The target is a DUF6898 domain-containing protein from Alphaproteobacteria.

Target sequence: MSRRRGAVLFEFIRIGAYVKVIAVDERTGTEVSMVGDPSRSSEYLKKIALQKLERVMSRNAENSKDLY

Starting minibinder sequence: SSSIDAFVELVDRLEERFDHSNPEIAEIATNFIDSLYSFLIRLLERSAAGGGSSEEVIDRFFELARSVLDKMIKIVEKELANQ

Predicted starting complex, target first:
Amino acid sequence: MSRRRGAVLFEFIRIGAYVKVIAVDERTGTEVSMVGDPSRSSEYLKKIALQKLERVMSRNAENSKDLY
Amino acid sequence: SSSIDAFVELVDRLEERFDHSNPEIAEIATNFIDSLYSFLIRLLERSAAGGGSSEEVIDRFFELARSVLDKMIKIVEKELANQ
């Protein structure tokens, strides 16, 4: 019986007045990047990056079915 | 409250809307948004390294990007209304 595995890795890289947020799905290796305001909470920034990651992963799954 | 924060919110709303739109439009919009983030990251990295990008160039990026994103949102909203 397998459990849900939702390991998403986040990296925050300060770039001047901004922060680059990288979210990676550990299982598939899917990676997204965004830029955010470092004054926002890490939880907010993670939420936005995770939402982007989830959209990309959903689109990739759909494209795999289409590509054969 | 900041320019980047407003940009992030606009992009997030656009991405949410085109998840429900024509797949061809959604792919074009996704690729464009990825290009915007890639370009912005490159500008920011050059600026931080002292490579000549100015705060004014970054501000101009946000102004132009928001103008384009506003237009894309209207296109997606019109497409959804035609469903």

All structures here are computer models, and the effects on binding are predicted from them rather than measured.

The first mutant of the binder, Ile4Lys/Asp5Trp, is predicted to impair binding severely. In the starting design, Ile4 of helix 1 nestles among the target's Tyr18, Val35, Gly36 and Asp37, while Asp5 forms a salt bridge with target Arg40. The mutant cannot be placed reliably on the target. A charge in a largely nonpolar niche could be responsible, as could the loss of the acid. The starting design remains the current lead.

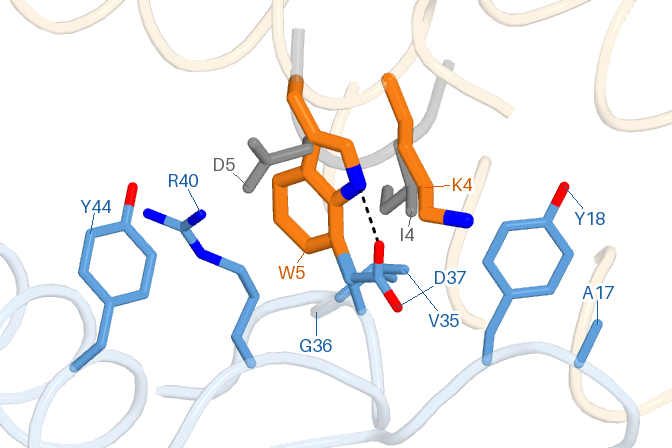
Ile4Lys/Asp5Trp near target Tyr18, Val35, Asp37 and Arg40, with old side chains in gray, new ones in orange and target residues in blue. Throughout, dashed lines are the polar contacts of just the one model drawn; only those that persist from model to model count as bonds in the text.

Glu15Asp/Tyr37Phe is expected to hurt badly. Glu15, on helix 1, pairs with the target's Lys52 and Arg55, and Tyr37, on helix 2, lies against Met34 and Val35 of a target strand. Both mutations look conservative, yet no convincing complex emerges. The shorter acid may fall short of its partners, or the tyrosine hydroxyl may matter in a way its contacts do not reveal.

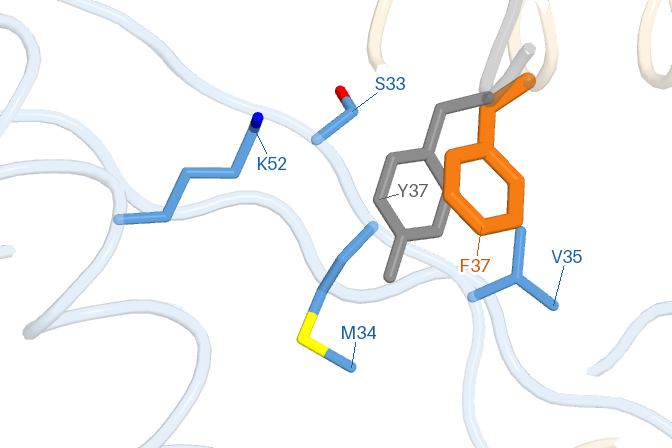
Tyr37Phe overlaid on the earlier design's pose, beside target Met34, Val35 and Lys52.

Ile4Val/Leu44Ile is predicted to improve binding and becomes the current lead. Val4 keeps the same target neighbours, and Ile44 on helix 2 meets the target's Ile15, Tyr18 and Val35 just as leucine did, so the benefit may lie in a subtly better hydrophobic fit. Elsewhere, binder Ser1 gains a backbone hydrogen bond to target Ala17, and binder Glu9 pairs with target Arg40, although the salt bridges from Asp12 to target Arg55 and from Glu15 to target Lys52 disappear.

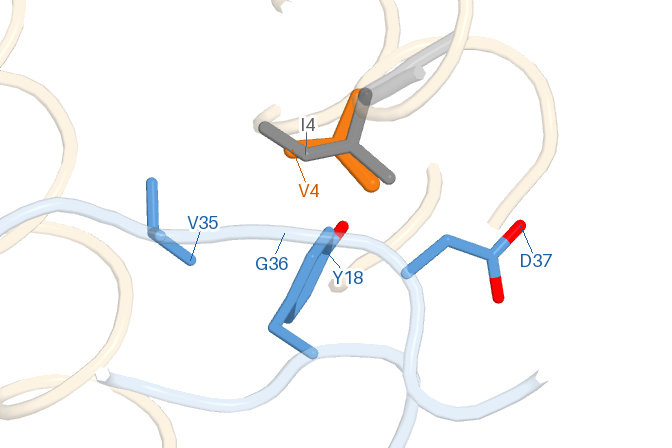
Ile4Val among target Tyr18, Val35, Gly36 and Asp37.

For Ile41Val/Phe62Thr, the predicted effect is strongly negative. Ile41 on helix 2 covers the target's Lys20, Ser33, Met34 and Val35, and Phe62 reaches from helix 3 to target Tyr18 and Val35. The mutant's binding mode is uncertain, but shrinking both side chains plausibly leaves the hydrophobic patch underfilled.

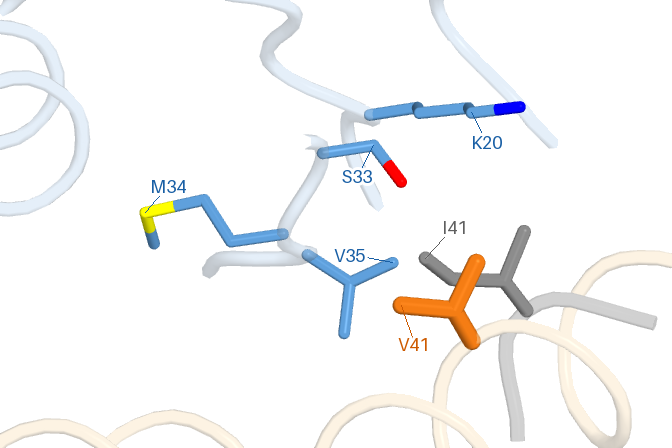
Ile41Val with target Lys20, Ser33, Met34 and Val35.

Glu15Gln/Ala49Gly is expected to help, and both mutations are carried forward. Gln15 still lies along target Arg55, with a hydrogen bond replacing the salt bridge, while the binder's Asp19 now pairs with that arginine. Position 49 on helix 2 has no persistent target contact before or after. The rearranged polar contacts may explain the gain, though an indirect effect of the glycine cannot be excluded.

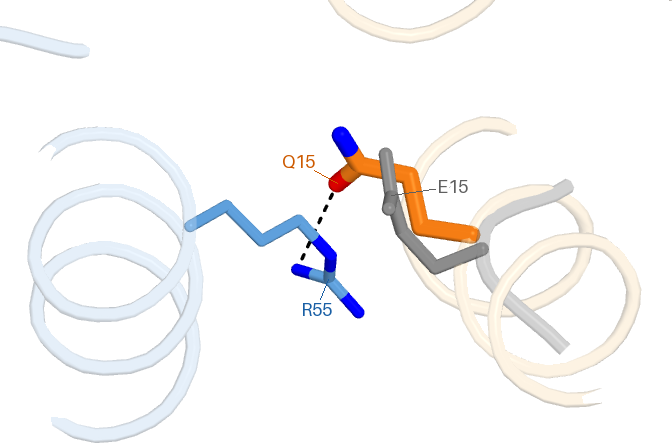
Glu15Gln beside target Arg55.

Val8Asn/Glu27Arg is predicted to be tolerated, with no clear gain, so the current lead stands. On helix 1, position 8 trades nonpolar contact with the target's Met34, Tyr44 and Ile48 for a hydrogen bond to the backbone of target Val35. On helix 2, where Glu27 had no regular partner, Arg27 rests against target Arg59 and hydrogen-bonds to target Asn63. Gains and losses may simply cancel.

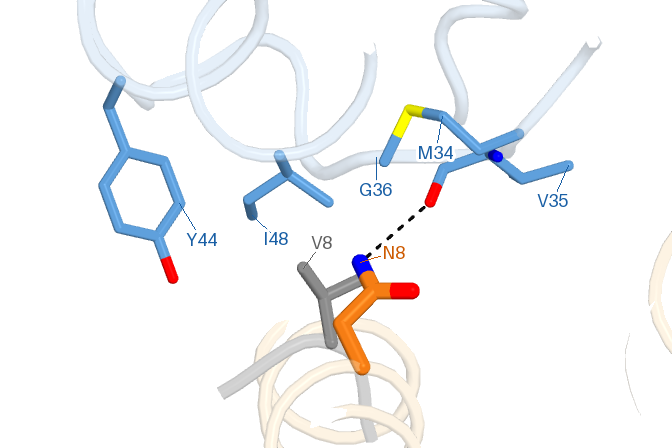
Val8Asn near target Met34, Val35, Tyr44 and Ile48.

The Val4Phe/Asp34Gly mutant is much less likely to bind, by the model, and finds no dependable orientation. A phenyl ring may be too large for the niche that Val4 fills beside target Tyr18 and Gly36. Glycine, meanwhile, removes the salt bridge from Asp34 to target Arg59 and could loosen the middle of helix 2.

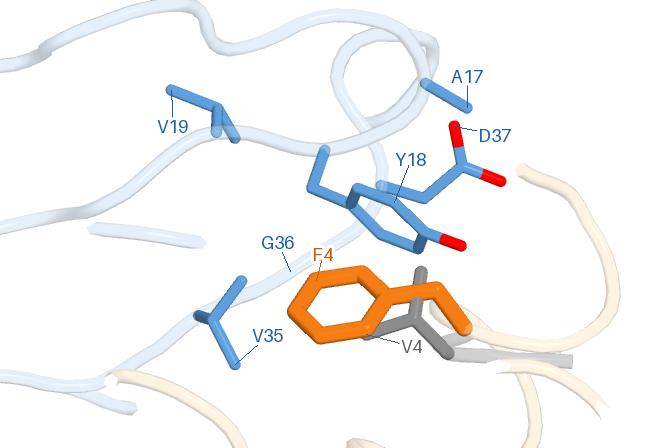
Val4Phe superposed on the earlier design's pose, with target Tyr18, Val35, Gly36 and Asp37.

Asp5Thr/Glu45Phe is predicted to be very damaging. Thr5 hydrogen-bonds to target Asp37, removing a close approach of like charges, but gives up the salt bridge to target Arg40. On helix 2, Phe45 leans on the target's Ile15 and Lys20, where glutamate had paired with the lysine's charge. The new contacts appear to be poor compensation for the lost ion pairs.

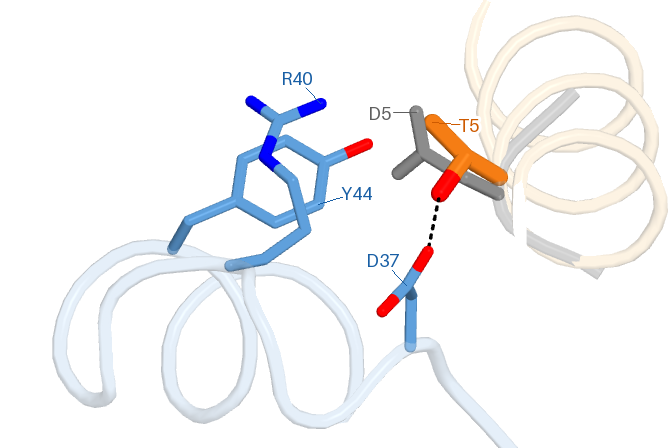
Asp5Thr with target Asp37, Arg40 and Tyr44.

Asp12Leu/Glu45Phe is expected to hurt. Leu12 on helix 1 touches target Ile48, as the aspartate did. Phe45 spreads over the target's Ile15, Tyr18, Val19 and Lys20, but the salt bridge is again gone, and binder Ile44 loses touch with target Ile15. Suspicion falls on the phenylalanine shared with the previous mutant, although neither tests it alone.

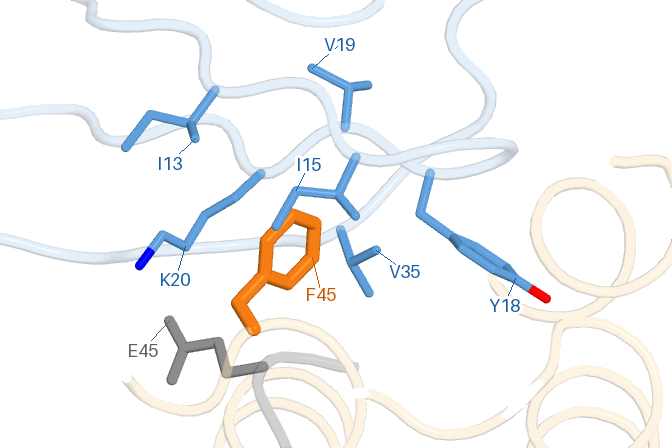
Glu45Phe against target Ile15, Tyr18, Val19 and Lys20.

With Asp5Glu/Asp34His, binding is predicted to be greatly impaired, and the model cannot settle on a complex. Glu5 retains the charge that pairs with target Arg40, but its extra length may fit poorly so close to target Asp37. Histidine at 34 removes the acid facing target Arg59. Either change could account for the result.

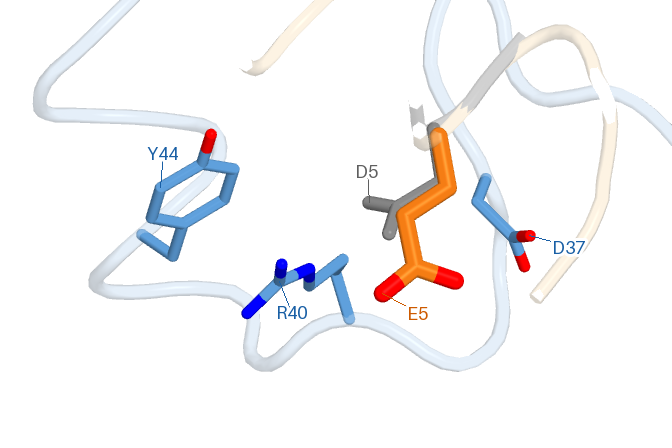
Asp5Glu near target Asp37, Arg40 and Tyr44.

The predicted effect of Val8Leu/Tyr37Val is sharply negative. In the current lead, Val8 and Tyr37 both contact target Met34, from helices 1 and 2 respectively. Without a trustworthy structure for the mutant, one can only infer that leucine crowds the space by target Tyr44 and Ile48, or that valine leaves bare the strand that the aromatic ring covered.

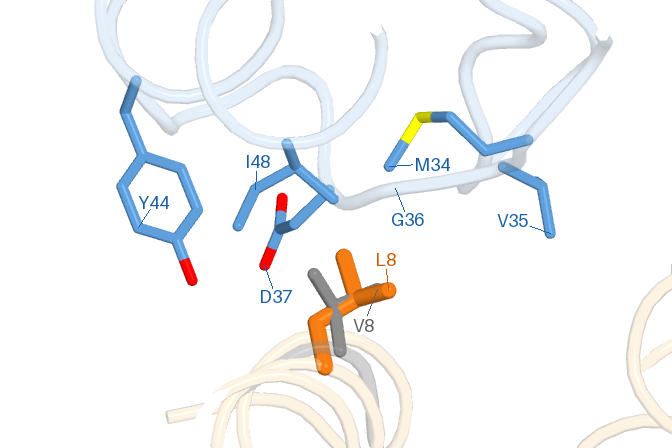
Val8Leu laid over the earlier design's pose, among target Met34, Val35, Tyr44 and Ile48.

Glu45Met/Ile58Arg is expected to hurt a great deal, and its placement on the target is unresolved. Methionine cannot reproduce the ion pair between Glu45 and target Lys20. Arginine puts a long, charged side chain where Ile58 of helix 3 offered a compact nonpolar surface to target Tyr18. Both may contribute.

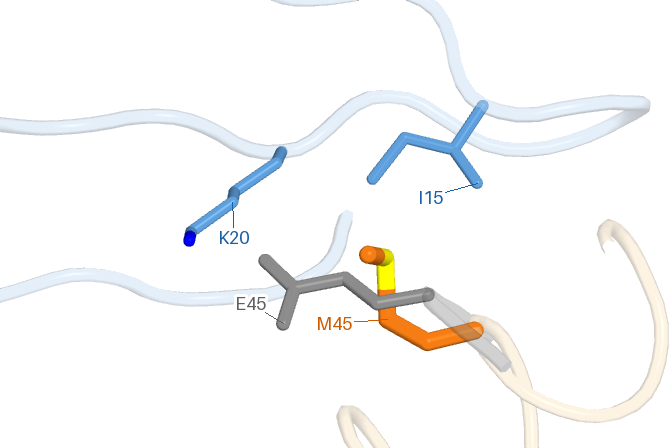
Glu45Met beside target Ile15 and Lys20.

Glu55Leu/Phe62Leu, both on helix 3, is predicted to be roughly neutral and is not kept. Glu55 hydrogen-bonds to the backbone of target Ala17 and engages target Tyr18, whereas Leu55 only grazes that tyrosine. Leu62 loses the phenylalanine's contacts with target Tyr18 and Val35. These interactions seem dispensable, or are perhaps offset as binder Tyr37 comes to rest against target Lys52.

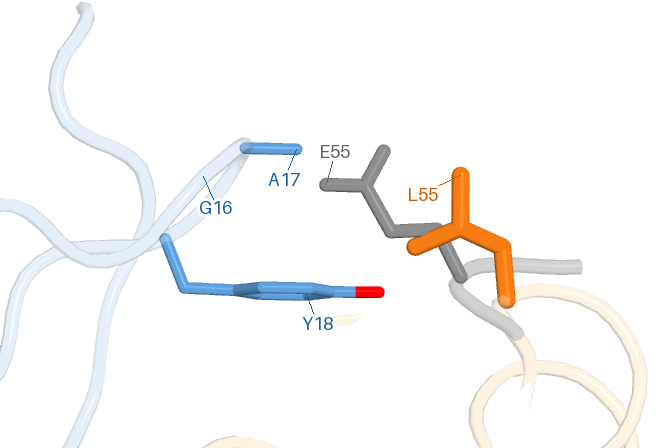
Glu55Leu near target Gly16, Ala17 and Tyr18.

By the model, Gln15Arg/Phe62Tyr is far less likely to bind, with no well-defined docking. Arg15 would bring a positive charge up to target Arg55, where glutamine made a hydrogen bond, so repulsion is a reasonable guess. Tyr62 adds a hydroxyl near target Tyr18 and Val35. Since leucine was accommodated there, polarity may matter more at this position than keeping a ring.

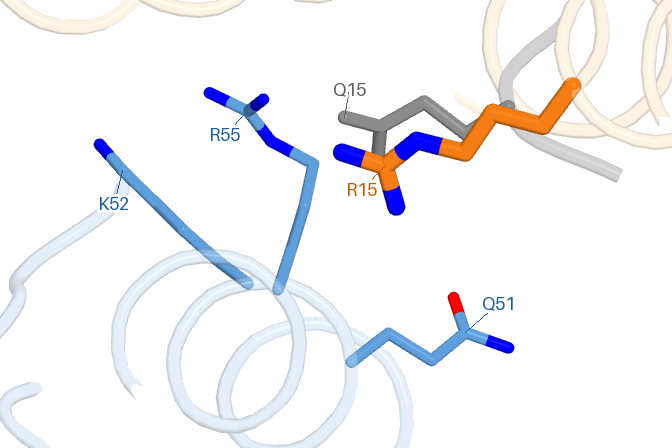
Gln15Arg with target Gln51, Lys52 and Arg55.

Ser1Phe/Gln15Trp is predicted to be damaging. At the binder's N-terminus, Ser1 contacts the target's Ala17, Tyr18 and Asp37, while Phe1 makes no lasting contact. Trp15 stays against target Arg55, but the hydrogen bond now involves the backbone. The bulky indole may be a poor substitute for the amide, though its effect cannot be separated from that of the released terminus.

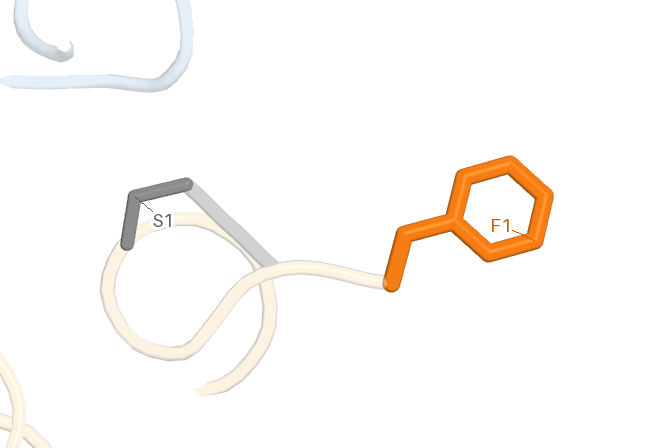
Ser1Phe, with the old binder laid onto the new pose and no target residue near enough to draw.

Ile44Asn/Glu45Met is expected to impair binding heavily, and the modelled complex is too uncertain to read. Asparagine would set a polar amide against the target's Ile15, Tyr18 and Val35, a surface that probably offers little to repay its desolvation. Methionine once more removes the charge partner of target Lys20.

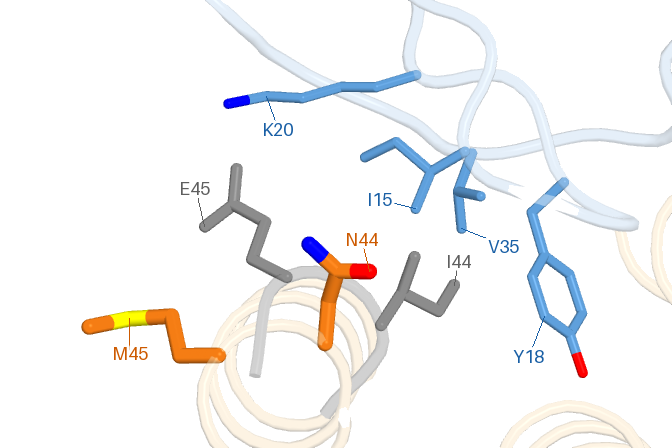
Ile44Asn/Glu45Met overlaid on the earlier design's pose, with target Ile15, Tyr18, Lys20 and Val35.

Thr30Val/Asp59Ala is predicted to be advantageous and becomes the current lead. Thr30 on helix 2 had no stable target contact, but Val30 settles against Arg55, Val56 and Arg59 of the target's helix. Exchanging a hydroxyl for a methyl plausibly suits that valine and the arginines' aliphatic stems. Nearby, binder Glu27 now reaches target Arg59 and Asn63. On helix 3, Ala59 gives up a hydrogen bond to target Tyr18, and binder Ser1 also lets go of target Ala17 and Tyr18. The gain may reflect closer engagement of the target's helix, but neither mutation is tested alone.

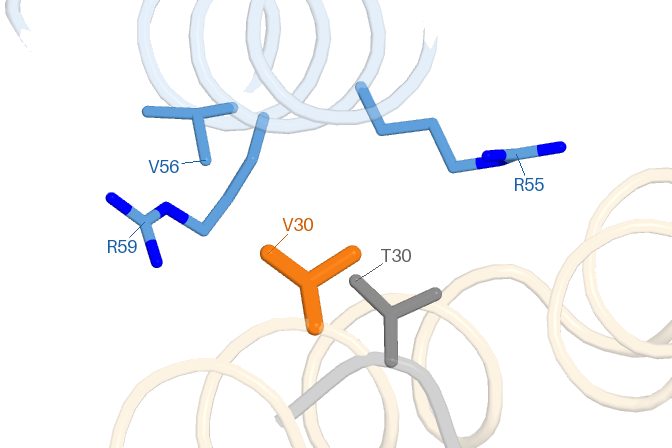
Thr30Val against target Arg55, Val56 and Arg59.

The best design overall carries Ile4Val/Glu15Gln/Thr30Val/Leu44Ile/Ala49Gly/Asp59Ala and is predicted to bind far better than the start.

Final sequence: SSSVDAFVELVDRLQERFDHSNPEIAEIAVNFIDSLYSFLIRLIERSAGGGGSSEEVIARFFELARSVLDKMIKIVEKELANQ

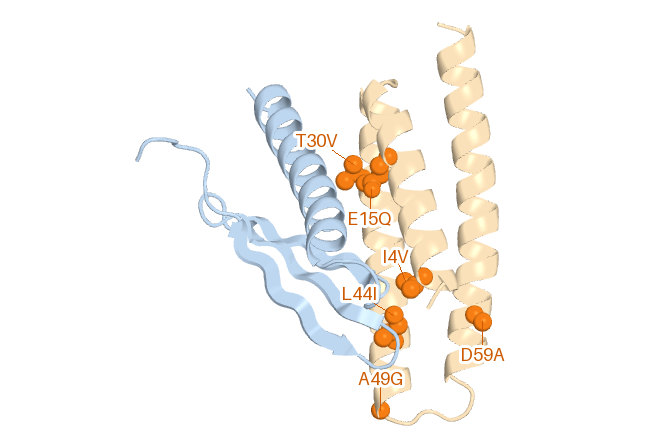
The final complex, with the target in pale blue, the binder in pale orange and side chains that differ from the start as orange spheres.

The predictions favor a binder that covers the target's Ile15, Tyr18, Met34 and Val35 with closely fitted hydrophobic side chains. That means compact, branched residues at binder positions 4, 41 and 44 and tyrosine at 37, supported by Leu40 and by nonpolar residues at 58 and 62. Position 8 suits valine and can accommodate asparagine, while valine at 30 extends the nonpolar contact onto the target's helix.

Around this patch the target is largely basic, and the predictions favor acids facing it: binder Asp5 and Glu9 for target Arg40, Glu45 for target Lys20, Asp19 for target Arg55, and Asp34 for target Lys52 or Arg59. Neutral glutamine serves well at binder position 15. Because the mutations came in pairs, each preference is an inference. With that caution, the changes to avoid in the binder are replacing the acids at 5, 34 or 45, adding bulk or positive charge at 4 or 15, trimming 37 or 41, and putting polar groups at 44, 58 or 62.